User: The target is the quinol monooxygenase YgiN from Hyphomicrobiales: MSYIVVARWVAKKEHQGDIERILQEFVPQCLTEPGCRSFVAHQSVERPQEFLLYEHYGEEKDFTDHQATSHFKELVLQRAVPLLESRERVPYRILA
The starting antibody Fv is: VH: QVQLVQSGAEVKKPGASVKVSCKASGYTFTDDYMHWVRQAPGQGLEWMGWISPKDGKTNFAQIFQGRVTLTRDTSISTAYMDLNRLKSDDTAVYYCARDDLDFPGSVSIVLDVWGAGTTVTVSS VL: DIQMTQSPSSLSASVGDRVTITCQASQDTGEPVNWYQQQPGKAPKLLIYDTSKLQTGVPSRFSGSGSGTDFTFTISSLQPEDIGTYYCQQYYQALTFGGGTKLEIK

Predicted complex (target, then binder):
Amino acid sequence: MSYIVVARWVAKKEHQGDIERILQEFVPQCLTEPGCRSFVAHQSVERPQEFLLYEHYGEEKDFTDHQATSHFKELVLQRAVPLLESRERVPYRILA
Amino acid sequence: QVQLVQSGAEVKKPGASVKVSCKASGYTFTDDYMHWVRQAPGQGLEWMGWISPKDGKTNFAQIFQGRVTLTRDTSISTAYMDLNRLKSDDTAVYYCARDDLDFPGSVSIVLDVWGAGTTVTVSS
Amino acid sequence: DIQMTQSPSSLSASVGDRVTITCQASQDTGEPVNWYQQQPGKAPKLLIYDTSKLQTGVPSRFSGSGSGTDFTFTISSLQPEDIGTYYCQQYYQALTFGGGTKLEIK
């Protein structure tokens, strides 16, 4: 039932501050989505270019709906992605 | 109906610059992104970059960095592509294409409406 | 950056034939693929988005499928007006087109 997504972003050297600002704008908009139960963006204490996004959706369709939002397309695909060295995204299910 | 109308053909010498315009109608110009794509004679499509008309932010393909400038005038719903230090291999048709942020049900970047293209010829 | 390799680069087929074009990404990005048609002398036109969805007004003889690195575009029964060049496109770090497939009618 629940659908968990863990995303790991590594910002380009000069752009960690830009990614911080993008995430600060993006997370509140994700939380307006009916299917997004929680969304927490984290920055590594030791490696501030590295970010971890913990995303909790009601079901897999809610994640697809999240990707179809204008805020995802603009803030993630258009704005953030060009400023990243790498990104990955892995689904999980809750065990405990 | 959504339309993108581009400026006319250009003939340039190596080392010159060219400015191509793309006038949008049938939608709110500031709601969507504008991309530029070129096509050399007999070749495939090559993405150049995008502009957000709302705030003027841009992103460019690596090979065009430092040579391409994208601008817009929101008062006349027009986007512009400037390419400088032209070389003969810049001879191509240059297209503008709309990236509709609200394109129904899409989870990716989709170029849904294209201009007819502007031929730029660079010859010595 | 991702590279998109289309196969074949050109093909010739008869009206009524089933036509298949493939597009291979250089790595599995998890991203979908879009397909465009460019008829001679015209701008590209969107046919298929998000791998398998038809754009409004596109005939049902066109279809798309695939996942991972391998994507397929199919015309179930070729018509004379389908002549042109077909391009796949993906967005991962940048917007990338395949090299194109030129389709001719015998």
Where is the site?

Model: It spans helical target residues from T64 to P82, loop residue L84, and a strand including E85 to R87 and R89. Antibody residues are marked HC (heavy chain) or LC (light chain) and numbered sequentially along each chain. All structures and binding effects here are computed, not measured.

User: What does HC S106D do?

Model: It scores below the parent sequence, meaning the best design so far. The serine's backbone hydrogen-bonds to target K73 in CDR-H3, whereas aspartate rests against target T64, and HC Y33 loses its bond to target E74. New LC contacts apparently do not compensate.

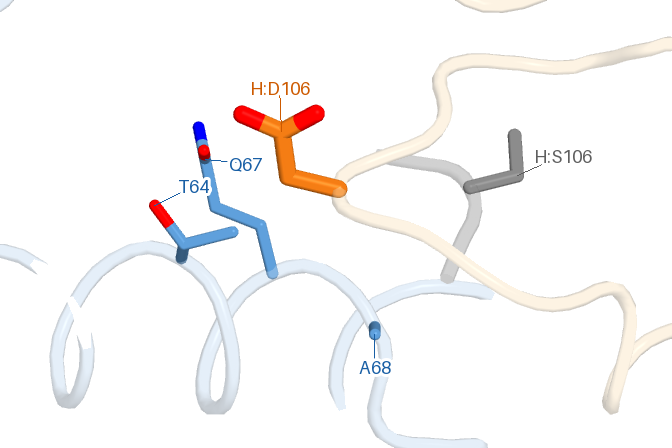
HC S106D near target T64, Q67 and A68, with the old binder overlaid on the new pose, the old side chain gray, the new orange and target residues blue. Throughout, dashed lines are the polar contacts of just the one model drawn; the text follows the consensus of the predictions, so the two can differ.

User: And HC V107N?

Model: The modelled interaction gets weaker. Valine packs against target Q67 and A68; asparagine adds a hydrogen bond to Q67 but leaves A68. A compact, branched side chain may suit this helix surface better.

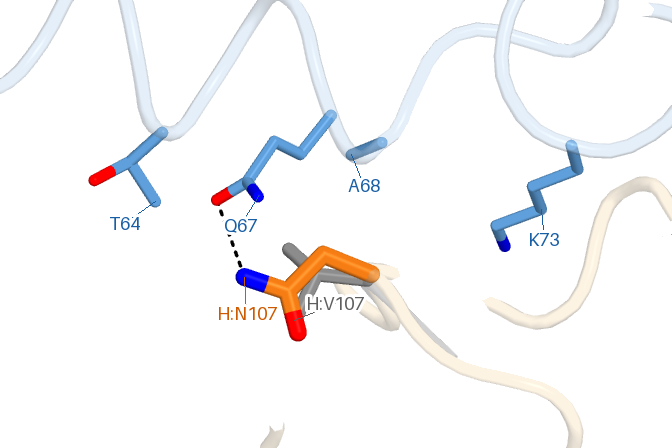
HC V107N with target T64, Q67, A68 and K73.

User: What about LC Y92F with LC Q93S?

Model: This mutant scores about level with the parent sequence, which stays. In CDR-L3, phenylalanine loses a hydrogen bond to the target R87 backbone but keeps the packing and its own backbone bond, suggesting the hydroxyl is dispensable. Serine, like glutamine, only grazes target V81.

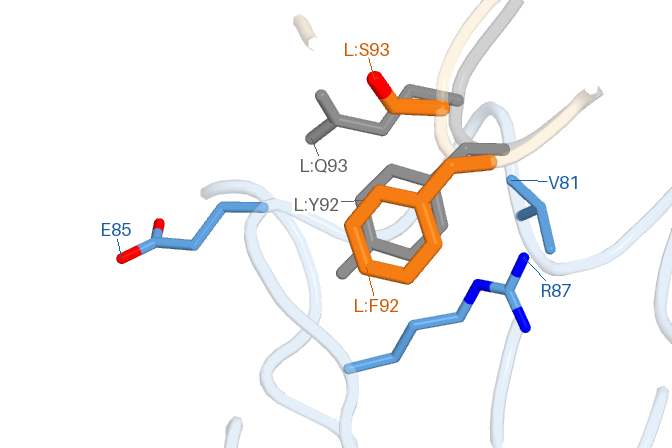
LC Y92F and Q93S with target V81, E85 and R87.

User: And LC Q93M?

Model: It is expected to enhance affinity and joins the parent sequence. Where glutamine only brushes target V81 and E85, methionine lies against V81, L84, S86 and R87. Its flexible, nonpolar chain probably fills this partly hydrophobic patch. The LC G30 backbone also gains a bond to target R89.

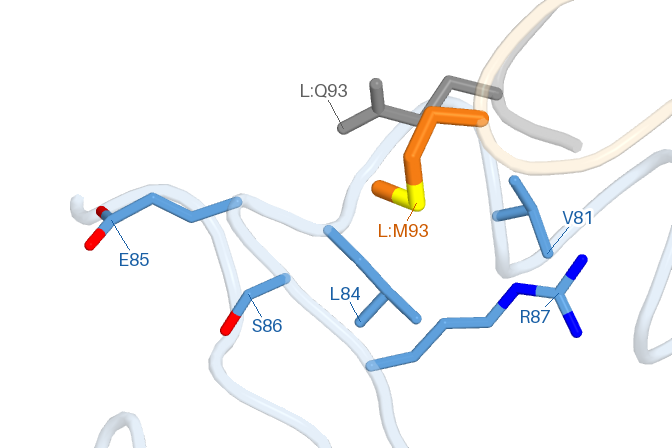
LC Q93M with target V81 and L84 to R87.

User: How do HC N59F, HC V107T and LC Y92F fare together?

Model: They score above the parent sequence, and all are carried forward. HC F59, in CDR-H2, still meets target P82, now with an aromatic ring, a good partner for proline. HC T107 keeps valine's branched shape and its contacts with target Q67 and A68, while LC F92 stays on target R87. Elsewhere, HC S106 gains a bond to target K73, and HC Y33 and W50 lose bonds to target E74 and Q78. This mutant alone cannot apportion the credit.

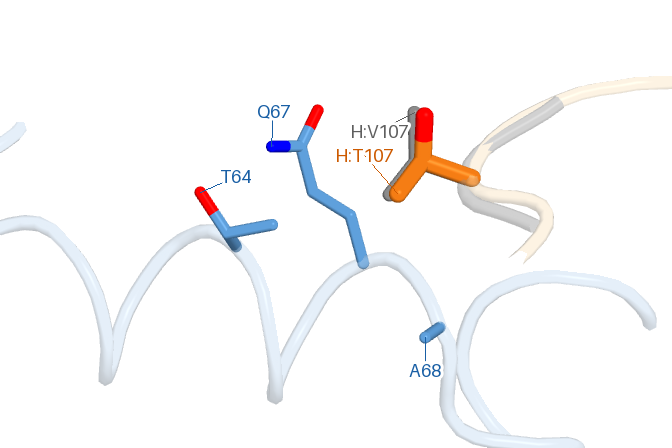
HC V107T with target T64, Q67 and A68.

User: What happens with LC Y91N?

Model: The modelled interaction gets much weaker. Tyrosine packs on target L77 and V81 and hydrogen-bonds to the L77 backbone; the shorter asparagine hardly reaches L77. The salt bridge from HC D55 to target R79 also goes, so the tyrosine may steady the wider interface.

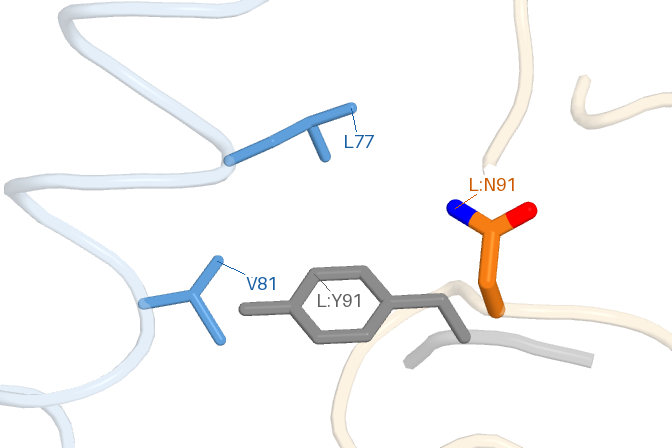
LC Y91N with target L77 and V81.

User: And HC Y33H, HC S106D and LC G30I?

Model: The mutant scores far below the parent sequence. HC H33 still meets target Q78, but HC D106 gives up serine's bonds to target K73. In CDR-L1, isoleucine swaps glycine's backbone bond for packing on target V5, F63 and R89 to P91. HC D55 and D99 lose their links to target R79 and Q78, so the added bulk may shift the antibody, though no change is isolated.

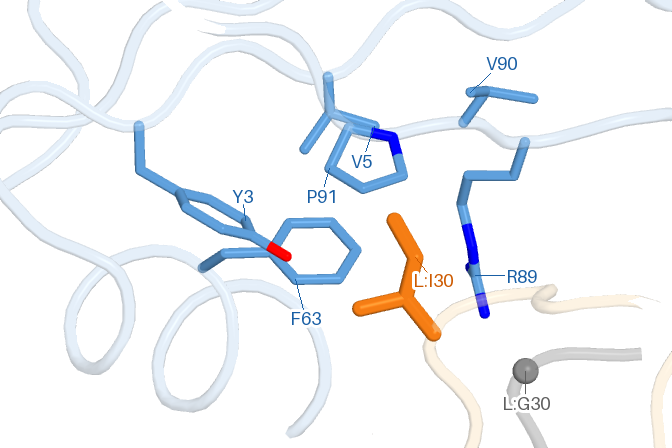
LC G30I with target Y3, V5, F63 and R89 to P91.

User: What about HC D99Y with LC M93F?

Model: Together they are expected to reduce affinity. HC Y99 replaces aspartate's hydrogen bond to target Q78 with packing on K73 and Q78, while LC F93 covers much the same patch as methionine. The lost bond or the stiffer rings could be responsible, despite a new bond from HC H35 to target Q78.

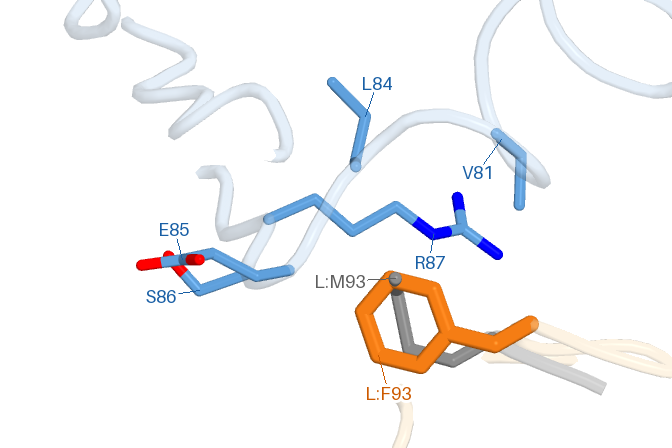
LC M93F with target V81 and L84 to R87.

User: And HC F103Y with HC I109W?

Model: The modelled interaction becomes far weaker. HC Y103 loses phenylalanine's backbone bond to target K73. HC W109 presses on target L77 and Q78, which isoleucine only skims, but HC D55 and D99 lose their polar links. The large ring may push these neighbours out of place.

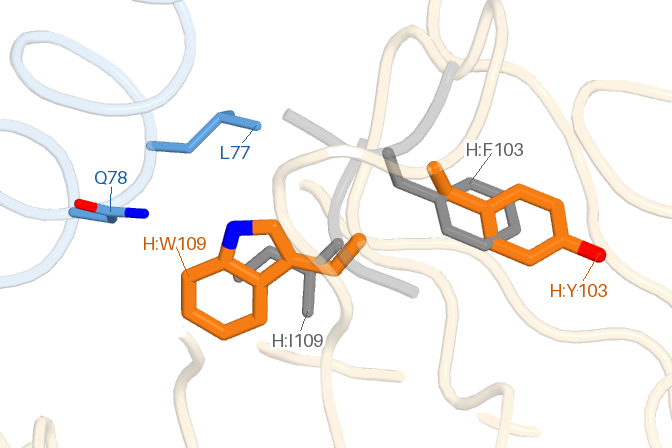
HC I109W and F103Y with target L77 and Q78.

User: How about HC F59I with HC I109N?

Model: This pair scores below the parent sequence. HC I59 still touches target P82, HC N109 remains marginal to target L77 and Q78, and the HC D55 salt bridge disappears. Losing the flat ring or placing an amide beside leucine could cost something, but the contacts do not settle it.

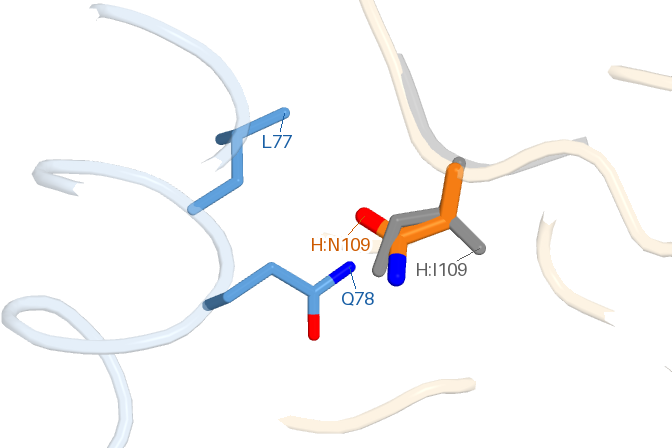
HC I109N with target L77 and Q78.

User: What do HC Y33H, HC L101W and LC Y91I do?

Model: They are expected to reduce affinity sharply, and the prediction finds no reliable binding arrangement. In the parent sequence, HC Y33 and L101 pack on target Q78, and LC Y91 holds target L77 and V81. Disturbing both sets of contacts may be too much, but the new ones cannot be read.

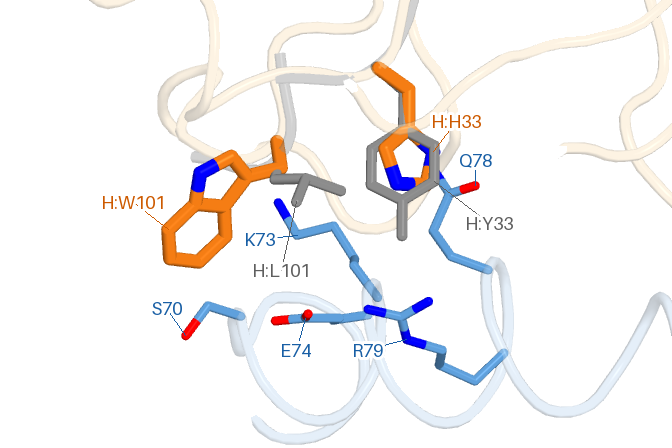
HC L101W and Y33H, overlaid on the earlier design's pose, with target S70, K73, E74, Q78 and R79.

User: And HC D55Y with LC M93Y?

Model: The mutant scores far below the parent sequence. HC Y55, being uncharged, cannot keep the salt bridge to target R79. LC Y93 gains a bond to the target R87 backbone but leaves L84. Both losses are plausible causes.

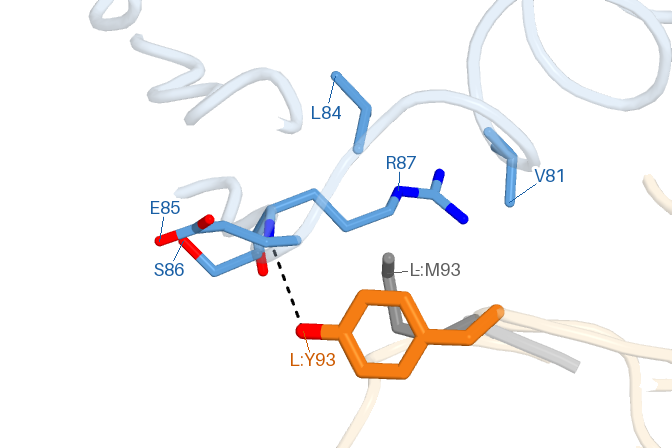
LC M93Y with target V81 and L84 to R87.

User: What about HC K57L with HC L101H?

Model: The modelled interaction gets stronger, and both enter the parent sequence. HC L57 makes no lasting contact, but removes a positive charge near target R79, probably easing repulsion. HC H101 gives up leucine's packing on target Q78 and backbone bond to K73. Target K73 also loses its bonds to HC F103 and S106, instead forming a salt bridge with HC D99 and a bond to the HC D100 backbone. Either change could drive the gain.

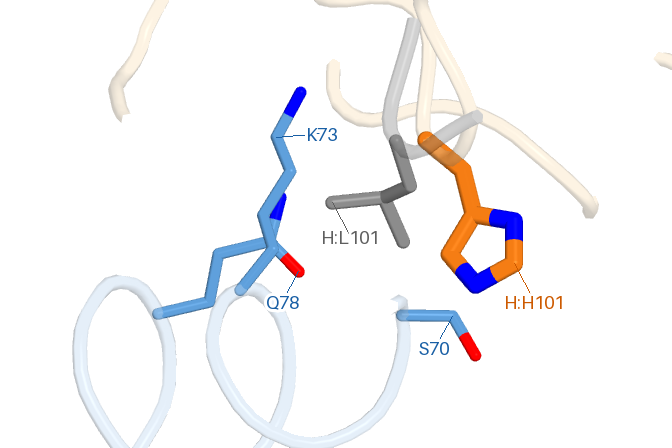
HC L101H with target S70, K73 and Q78.

User: And the reversion HC F59N?

Model: It is expected to reduce affinity greatly. Asparagine still contacts target P82, but HC D99 loses its bond to target Q78, and HC T107 leaves target Q67. As the only change, it shows that phenylalanine matters in this background, probably because its broad face seats the antibody on the proline.

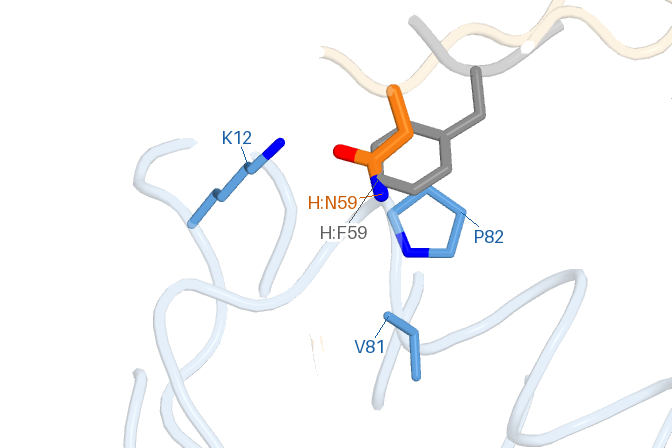
HC F59N with target K12, V81 and P82.

User: What if HC F59N comes with HC T107V and LC G30D?

Model: That mutant scores far below the parent sequence. HC N59 stays on target P82, HC V107 keeps target A68 but not Q67, and LC D30 trades a backbone bond for a salt bridge with target R89. The new charge pair evidently does not rescue a design lacking HC F59.

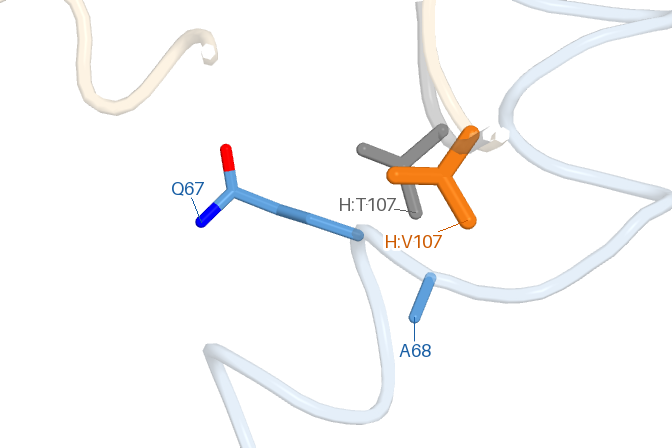
HC T107V with target Q67 and A68, the old binder overlaid on the new pose.

User: And LC G30L?

Model: The modelled interaction weakens. Leucine keeps the backbone bond to target R89 and adds packing on E88 and R89, so the contacts do not explain the drop. The loop may need glycine's backbone freedom.

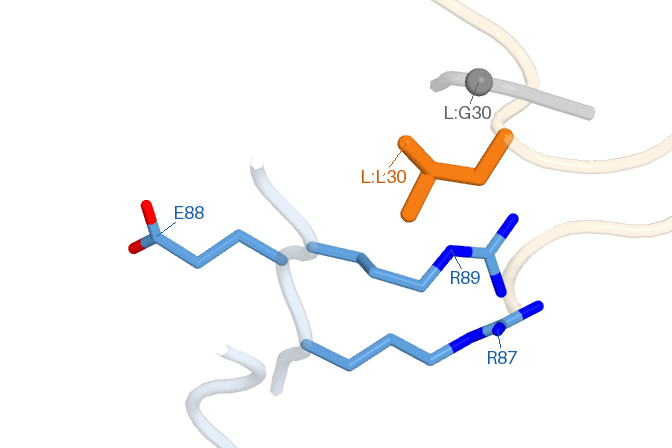
LC G30L with target R87, E88 and R89.

User: Which design comes out best?

Model: It carries HC K57L, N59F, L101H and V107T, plus LC Y92F and Q93M: VH: QVQLVQSGAEVKKPGASVKVSCKASGYTFTDDYMHWVRQAPGQGLEWMGWISPKDGLTFFAQIFQGRVTLTRDTSISTAYMDLNRLKSDDTAVYYCARDDHDFPGSTSIVLDVWGAGTTVTVSS VL: DIQMTQSPSSLSASVGDRVTITCQASQDTGEPVNWYQQQPGKAPKLLIYDTSKLQTGVPSRFSGSGSGTDFTFTISSLQPEDIGTYYCQQYFMALTFGGGTKLEIK
It scores far above the start, with a confidently predicted interface.

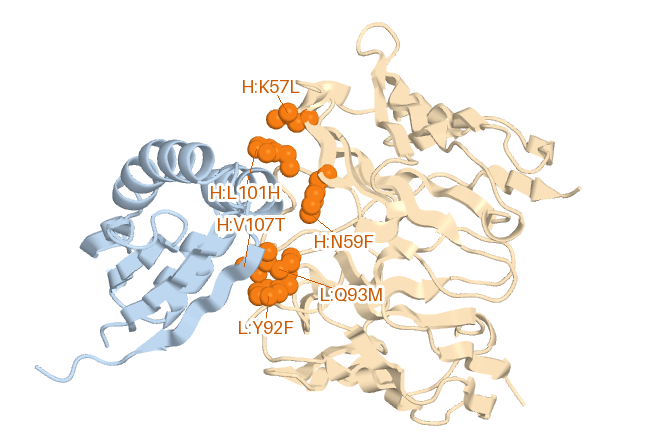
The final complex, with the target pale blue, the binder pale orange and side chains that differ from the start as orange spheres.

User: What does this target want from a binder?

Model: The predictions favor nonpolar cover for the target's L77, V81, P82 and L84: tyrosine at LC 91, flexible methionine at LC 93 and phenylalanine at HC 59. HC Y33 and W50 pack on target Q78, LC F92 lies on target R87, and a small branched residue at HC 107 suits target Q67 and A68.

They also favor acids facing the target's basic residues, with HC D99 at K73 and LC E31 at R87 and R89, and probably no positive charge at HC 57. They disfavor asparagine at HC 59, HC 107 or LC 91, and replacing LC G30. With less certainty, since these changes come in combinations, they argue against removing HC D55 or D99 and against rings at LC 93 or HC 109. Extra contacts often fail to help when existing ones are displaced.